Client: The target is a DUF4440 domain-containing protein from Actinomycetota bacterium.

Target sequence: MNPNPDTAGRASSTIDLAELLQRYSDAWHRHDLDAIMSMHTDDTVFHLHNGNGAAVGAPQVREAFQLALAVYPDLSATQTAVEIGETHALVQSVMRSSAAGRVVEAEAVDVFRFVDGLISRKDTYLDTAALAG

Starting minibinder sequence: MRRLTLEDLEKGEVSLGDDDENFRIVLKREGNLLTVKLSSDGKVIFDFEYRGLDDEEMEKQLEKVIEAADKLYDERNR

Structure prediction before any mutation:
């Protein structure tokens, strides 16, 4: 429970969401799983749309993100489009990783939904086989 | 803690986790391709593939996956 109403009201603006997404990107760059999860709601959902089911709730989402960070240690992204609404955002990117000394890449889309300035859902569309090499 | 080796994967598929559905990581090797799947509550919630050049690169990646799997299992086991 946040006892400061000014902080809660500020977190819902579109400007705040752009800053959140920047901090989120930076946290992924640093492999800071605690920071990443702090930007998600307790009931957050992550769904990687490559035939998988959704990770539901912060504990499962943390498990998925922890494994992603471990298996893609040099993954980077170049954003090619960003659209931010009042309660959602769409980020298009080219993801790059190394596979056996080769740079491999895949196009990705992330669709974010927000509640009170935190990520309540992240849908990722990405062909992970393309990143394998 | 069990350390998997390339010899363990020569027979194909190895898994770590709980057979009862709550948590499982499955590792599978087909030649130069390593496939990893994380299941939680009976569904796959994350997967990844890695294609290595040689056995040394495959073993390095395998060690990272095993370490991650051990951490995930410890965090779920209460």
């Amino acid at each position: 429970m946040n006892p400061n109403p000014d902080t809660a009201g500020r977190a819902s603006s579109t400007i705040d969401l752009a800053e959140l997404l920047q901090r989120y990107s930076d946290a992924w760059h640093r492999h800071d799983l605690d920071a990443i999860m702090s930007m998600h709601t307790d009931d957050t959902v992550f769904h990687l749309h490559n035939g998988n089911g959704a990770a539901v709730g912060a504990p499962q989402v943390r498990e998925a993100f922890q494994l992603a960070l471990a298996v893609y240690p040099d993954l980077s992204a170049t954003q090619t489009a960003v659209e931010i609404g009042e309660t959602h955002a769409l980020v298009q990117s080219v993801m790059r990783s190394s596979a056996a000394g080769r740079v491999v890449e895949a196009e990705a889309v992330d669709v974010f939904r927000f509640v009170d300035g935190l990520i309540s859902r992240k849908d990722t569309y990405l062909d992970t086989a393309a990143l394998a090499g | 803690m069990r350390r998997l080796t390339l010899e363990d994967l020569e027979k194909g598929e190895v898994s770590l986790g709980d057979d009862d559905e709550n948590f499982r990581i499955v590792l599978k090797r087909e030649g130069n391709l390593l496939t990893v799947k994380l299941s939680s509550d009976g569904k796959v919630i994350f997967d990844f593939e890695y294609r290595g050049l040689d056995d040394e690169e495959m073993e390095k990646q395998l060690e990272k996956v095993i370490e991650a799997a051990d951490k995930l299992y410890d965090e779920r086991n209460r």

Consultant: All structures and binding effects here are predictions from computer-built interfaces, not measurements.

Client: The first step edits the binder with D41N and L53Q. What happens?

Consultant: The design ranks lower, so the starting sequence remains the current lead. Both positions are in loops. Asn41 loses the hydrogen bond that Asp41 makes to target Gln60, while Gln53 reaches target Arg102. The new contact may not repay the lost bond.

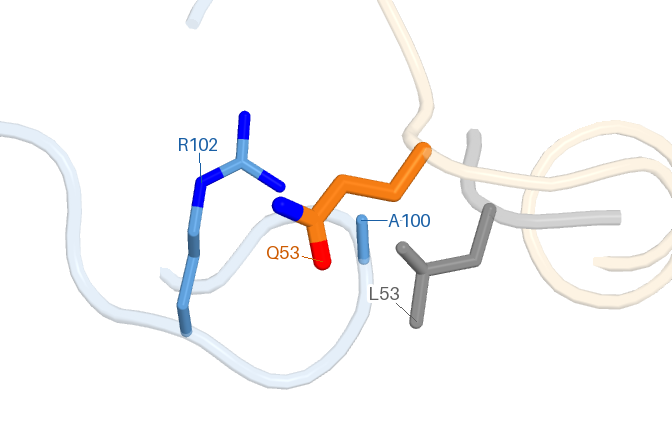
L53Q near target Ala100 and Arg102, with the old side chain gray, the new one orange and target residues blue. Throughout, dashed lines are the polar contacts of just the one model drawn; the discussion ignores those that don't recur across predictions.

Client: What about L38F, V44F, F48D and Q61D?

Consultant: It ranks far lower and is dropped. No reliable placement emerges, so the new contacts are unknown. In the current lead, Leu38 rests on target Glu63 and Leu67, Val44 pairs with target Gly53, and Gln61 bonds to target Val71. Replacing Phe48 puts a charge where a ring covers target Val71 and Tyr72, a plausible cost.

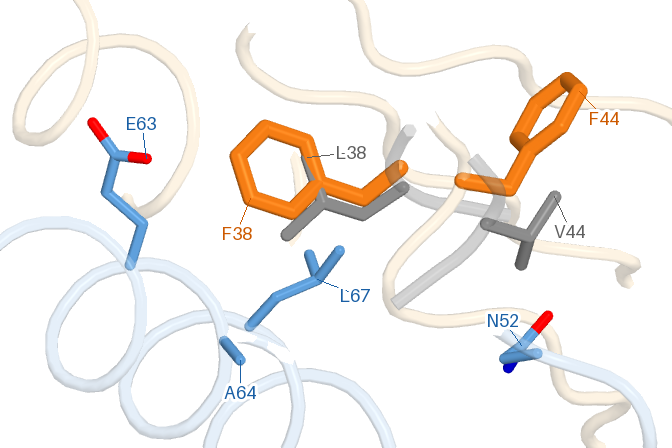
L38F and V44F with target Asn52, Glu63, Ala64 and Leu67.

Client: And F46M with L53I?

Consultant: The ranking is essentially unchanged, and neither is kept. On the binder's fourth strand, Met46 retains the ring's contacts with target Leu48 and Ala64, trading target Leu67 and Ala68 for target Phe46. Ile53 only grazes target Arg102. A flexible nonpolar chain seems acceptable at 46.

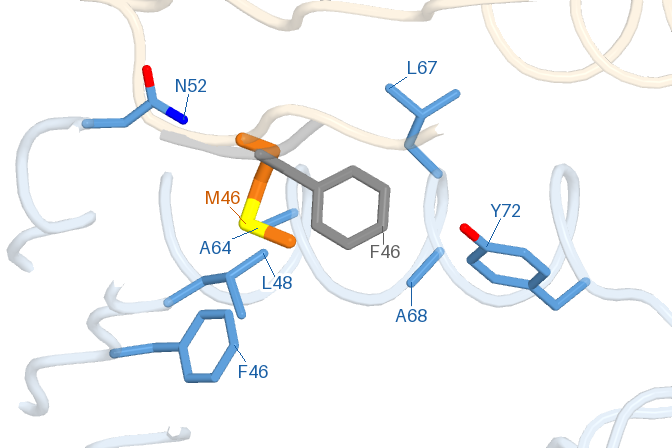
F46M among target Phe46, Leu48, Ala64, Leu67 and Ala68.

Client: How do F46Y and E57R fare?

Consultant: The modelled interface deteriorates, so both go. Tyr46 holds target Ala64, Leu67 and Ala68 but loses target Leu48. In the second helix, Arg57 meets target Gly101 where Glu57 meets Ala100. A hydroxyl in a greasy site or the charge reversal could be responsible.

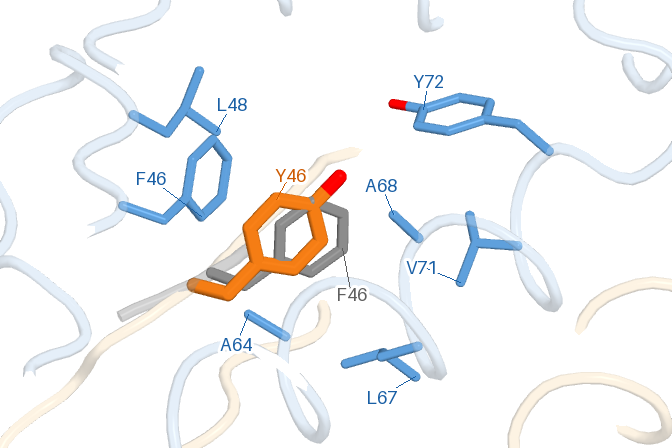
F46Y among target Leu48, Ala64, Leu67 and Ala68.

Client: Next come V44P, F48A, L72K and R76K.

Consultant: That design is predicted to bind worse and is set aside. Pro44 keeps the backbone bond to target Gly53, and Ala48 still touches target Val71 and Tyr72, with less surface to offer. The second helix loses Leu72's contacts with target Glu63 and Gln66, plus Arg76's salt bridge to Glu63, which probably contributes.

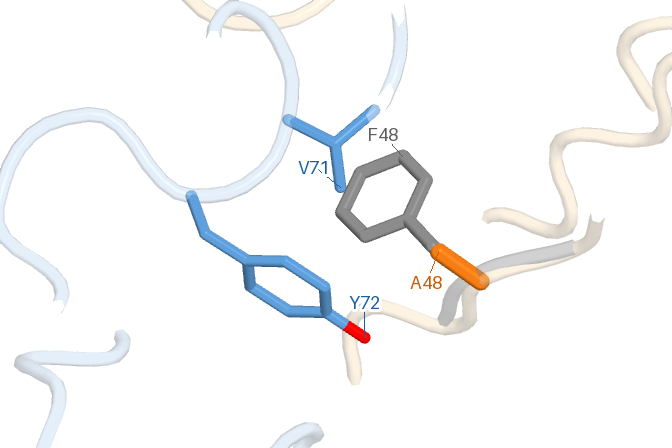
F48A beside target Val71 and Tyr72.

Client: What do K64W and E75L do?

Consultant: They rank lower and are discarded. Trp64 leans on target Pro73, which Lys64 only brushes, and Leu75 loses a faint contact with target Gln66. Binder Asp47 also loses its hydrogen bonds to target Asn50 and Asn52. Placing greasy groups at these seemingly exposed helix positions may be unfavorable.

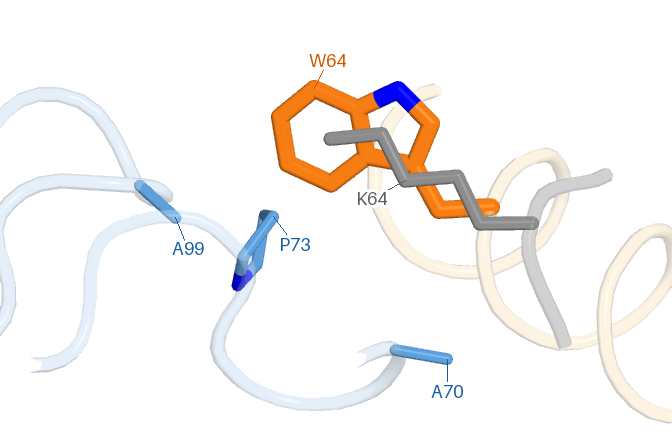
K64W near target Ala70, Pro73 and Ala99.

Client: And F23R with Y50I?

Consultant: The modelled interface gets worse, and the current lead stands. On the second strand, Phe23 lies against target Glu63, but Arg23 forms no lasting contact despite its complementary charge. Ile50 reaches target Val71, whereas Tyr50 only skims target Ala100 and Ala132. Either edit could carry the cost.

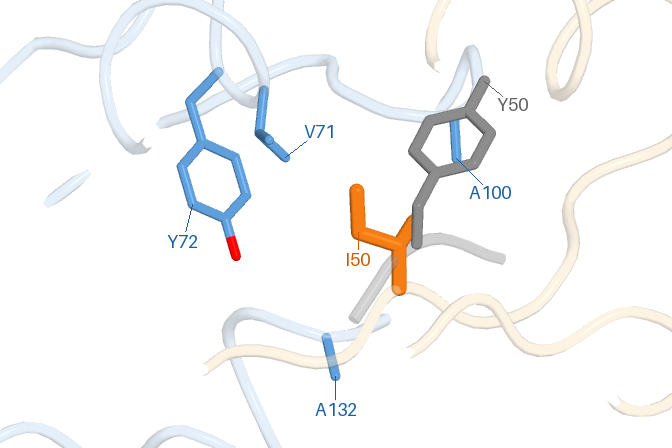
Y50I near target Val71, Tyr72, Ala100 and Ala132.

Client: What about L16V and Y50V?

Consultant: This design is predicted to bind better and becomes the current lead. Position 16 stays clear of the target, while Val50 settles against target Tyr72 and Ala99, and binder Val36 gains target Val71. A compact nonpolar group at 50 may fit better than tyrosine, although Val16 could help indirectly.

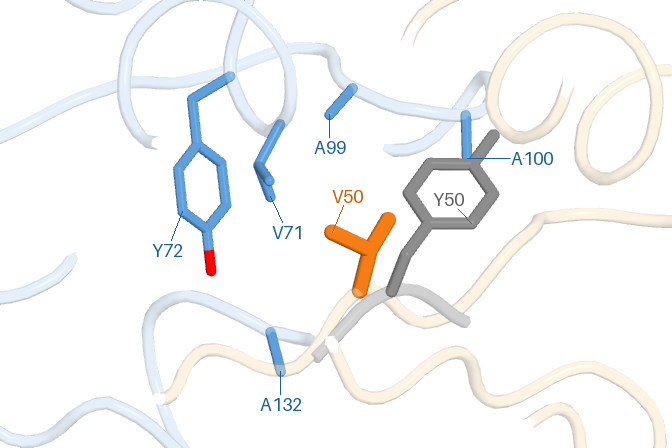
Y50V near target Val71, Tyr72, Ala99 and Ala100.

Client: The next step is F23Y and L53I.

Consultant: It ranks about level, so nothing is carried forward. Tyr23 meets target Glu63 as Phe23 does. Ile53 preserves the current lead's backbone bond to target Ala100 and contact with Gly101, adding Arg102. Conservative swaps seem tolerated here.

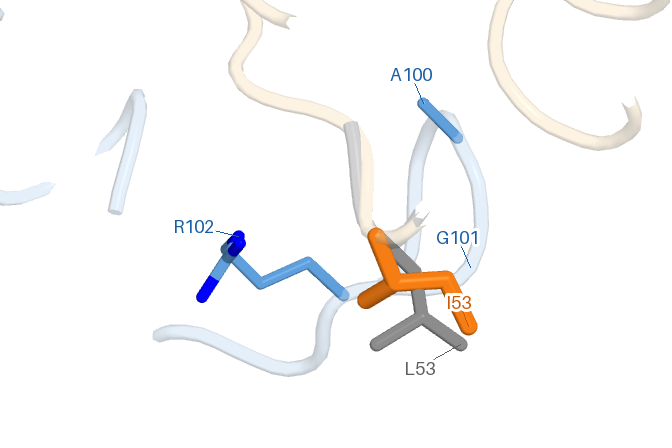
L53I beside target Ala100, Gly101 and Arg102.

Client: How about E57K and K71S?

Consultant: They rank lower and are left out. Glu57 touches target Ala100 and Gly101, while Lys57 keeps only Gly101. Position 71 grazes target Gln66 either way. Both positive replacements at 57 accompany a decline, perhaps because target Arg102 is nearby, though neither appears alone.

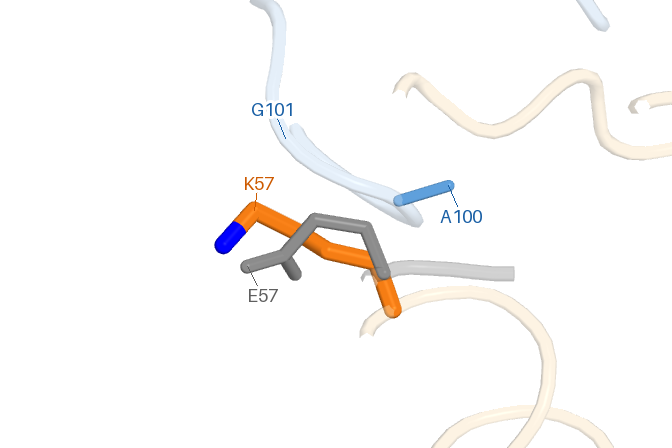
E57K beside target Ala100 and Gly101.

Client: And I25L, E49P, E57N and L72M?

Consultant: The modelled interface deteriorates sharply, and none is kept. Leu25 and Met72 preserve their contacts around target Leu67. However, Pro49 loses Glu49's backbone bond to target Tyr72, and Asn57 loses target Gly101. Backbone bonds from binder Arg51 to target Ala132 and binder Leu53 to target Ala100 also vanish, suggesting that this end loosens.

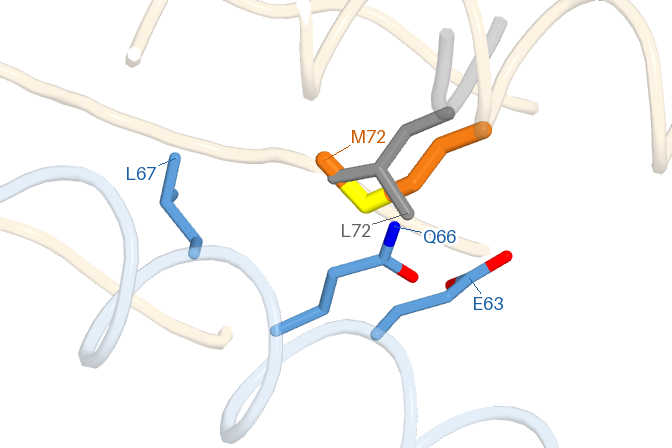
L72M beside target Glu63, Gln66 and Leu67.

Client: What follows from V36K, L38I, V44P and D47A?

Consultant: The design ranks much lower and is dropped, with no trustworthy binding geometry. In the current lead, Val36 and Leu38 cover target Leu67, while the backbones of Val44 and Asp47 bond to target Gly53 and Asn50. Lysine at 36 could disrupt that greasy patch, and proline could distort the strand.

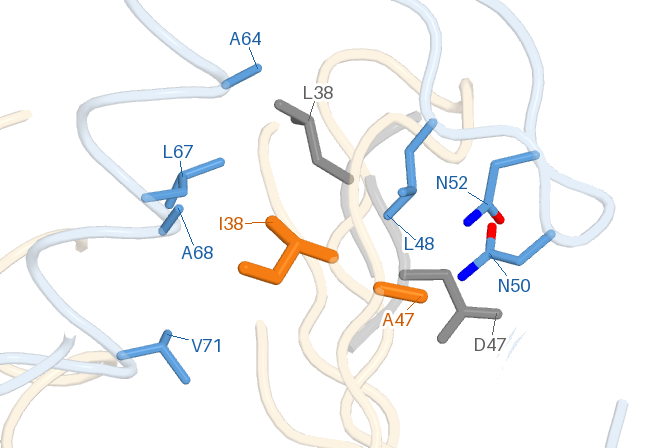
L38I and D47A near target Asn50, Asn52, Ala64 and Leu67.

Client: Then D8E with L38M?

Consultant: The modelled interface improves, making this the current lead. Position 8, in the first helix, stays off the target. On the third strand, Met38 keeps leucine's contacts with target Glu63 and Leu67 and adds Ala64. Its longer, flexible chain may follow the target helix better, though Glu8's share is unknown.

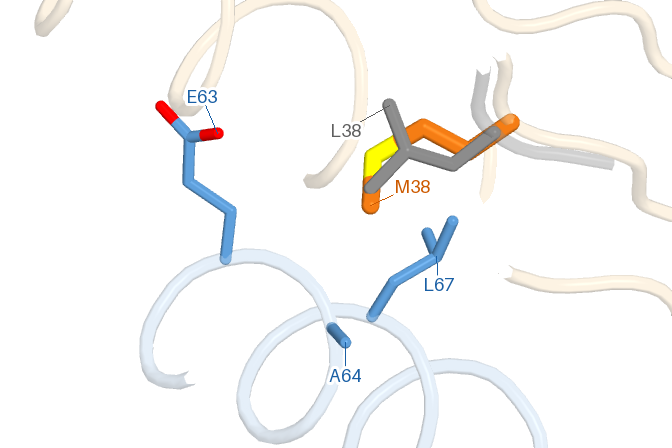
L38M against target Glu63, Ala64 and Leu67.

Client: What about I45K and E49P?

Consultant: Predicted binding is far worse, so both are rejected. Ile45 lies over target Ala54, Ala55 and Gln60. Lys45 bonds to Ala54 and Gln60 but leaves Ala55. Pro49 keeps the backbone bond to target Tyr72 and meets Thr128 and Ala132. Lost nonpolar cover may matter, but the contacts don't readily explain so large a fall.

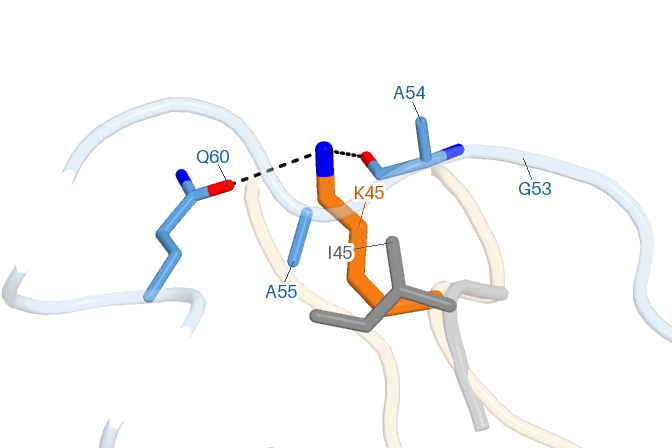
I45K beside target Gly53, Ala54, Ala55 and Gln60.

Client: And F48L, E49P, K64R and L72I?

Consultant: This one ranks higher, and all four enter the current lead. Leu48 keeps target Leu48, Tyr72 and Thr128, trading Leu131 for Leu126. Pro49 retains the bond to target Tyr72 and covers Leu131 and Ala132. Arg64 gains target Pro73, while Ile72 preserves leucine's contacts. Closer nonpolar fit may be the reason. Proline at 49 also appears in two much poorer designs, so its context seems to matter.

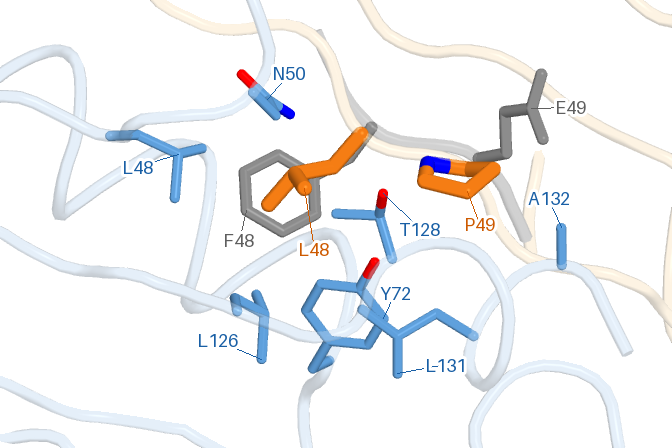
F48L and E49P among target Leu48, Tyr72, Leu126, Thr128, Leu131 and Ala132.

Client: How does I45K do with L53D?

Consultant: It ranks far lower and is not adopted. The binder docks differently, with Lys45 leaving target Ala54, Ala55 and Gln60 for a salt bridge to target Glu83. Asp53 loses Leu53's hold on the target's Ala100 to Arg102 loop. Charging both nonpolar positions may undermine the original placement.

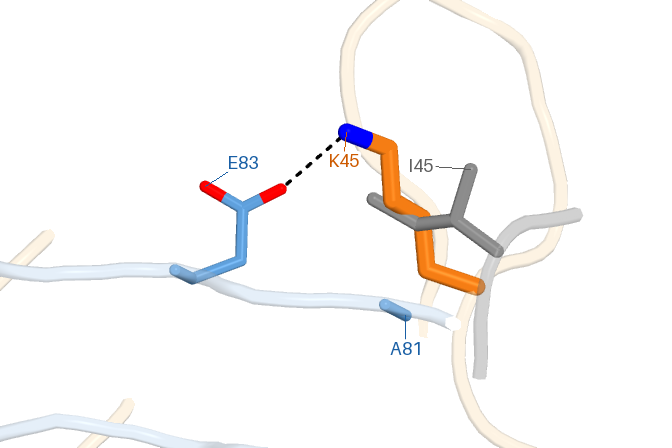
I45K near target Ala81 and Glu83, with the old binder laid onto the new pose.

Client: And I45K with E75A?

Consultant: The ranking holds roughly steady, and the current lead stays. The binder shifts, taking Lys45 to target Asn50 and Asn52, while Ala75 loses a faint touch on target Gln66. Binder Val44's bond to target Gly53 disappears, but binder Asn32 gains one to target Ala132. New contacts may offset the losses.

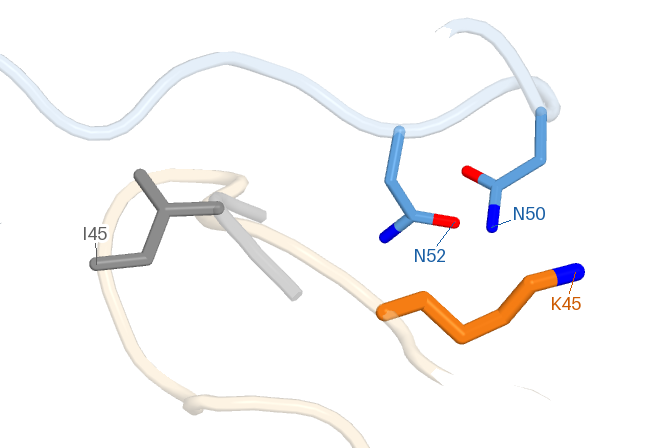
I45K near target Asn50 and Asn52, with the old binder laid onto the new pose.

Client: What about L33H, R51Y, V65N and A68Y?

Consultant: The design is predicted to bind much worse and is discarded. His33 loses Leu33's contact with target Ala132. Tyr51 touches target Leu131 and Ala132 but gives up Arg51's hydrogen bond to Ala132. Asn65 bonds to target Ala70, and Tyr68 rests against it. Binder Val50 loses target Val71 and Ala99, so the added bulk and polarity may disturb the nonpolar fit.

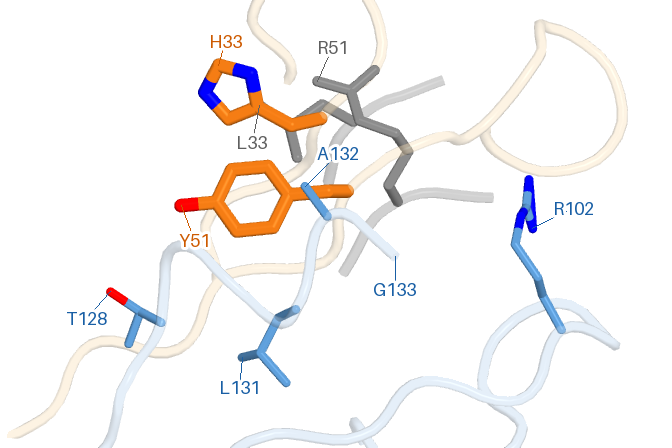
R51Y and L33H near target Arg102, Leu131 and Ala132.

Client: And I45K with D47S?

Consultant: The modelled interface deteriorates greatly, and neither is kept. The binder adopts another placement, where Lys45 only brushes target Ala81 and Glu83. Ser47 bonds through its backbone to target Gln92, leaving Asp47's light contacts with target Asn50 and Asn52. Lysine at 45 seems to make the placement less secure, with a cost that depends on its partners.

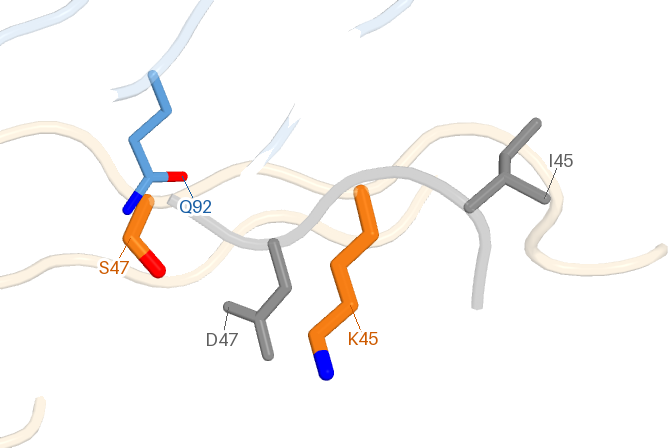
I45K and D47S with target Gln92, the old binder laid onto the new pose.

Client: Which design is best overall?

Consultant: The one carrying D8E, L16V, L38M, F48L, E49P, Y50V, K64R and L72I. It ranks far higher than the start, with a confidently modelled interface.

Final sequence: MRRLTLEELEKGEVSVGDDDENFRIVLKREGNLLTVKMSSDGKVIFDLPVRGLDDEEMEKQLERVIEAADKIYDERNR

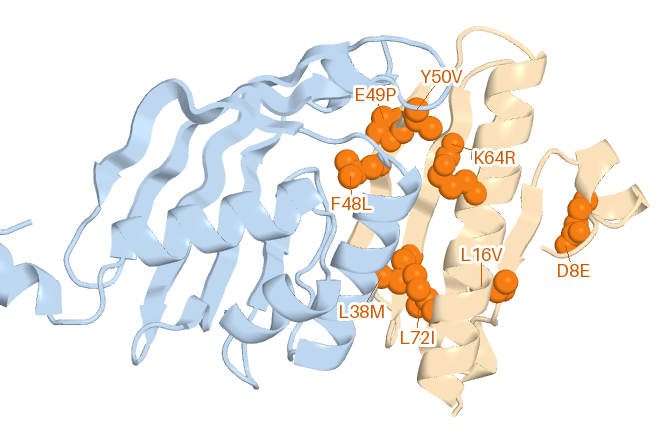
The final complex, with the target pale blue, the binder pale orange and changed side chains as orange spheres.

Client: What does this target want from a binder?

Consultant: The predictions favor nonpolar cover over the target helix bearing Ala64, Leu67 and Val71, supplied by binder Ile25, Val36, Met38, Phe46, Val65 and Ile72. Along the binder's fourth strand, they favor Ile45 over target Ala54 and Ala55, Leu48 among target Leu48, Tyr72 and Leu126, Pro49 by target Leu131 and Ala132, and a compact Val50 by target Val71 and Ala99.

The favored design also bonds the backbones of binder Val44 and Leu53 to target Gly53 and Ala100. Binder Ser40, Arg51 and Gln61 hydrogen-bond to target Gln60, Ala132 and Val71 respectively, and binder Arg76 pairs with target Glu63.

Since edits always come in groups, individual blame is inferred. Still, the predictions argue against charges at binder positions 36, 48 and 53, positive residues at 57 and, in most combinations, lysine at 45.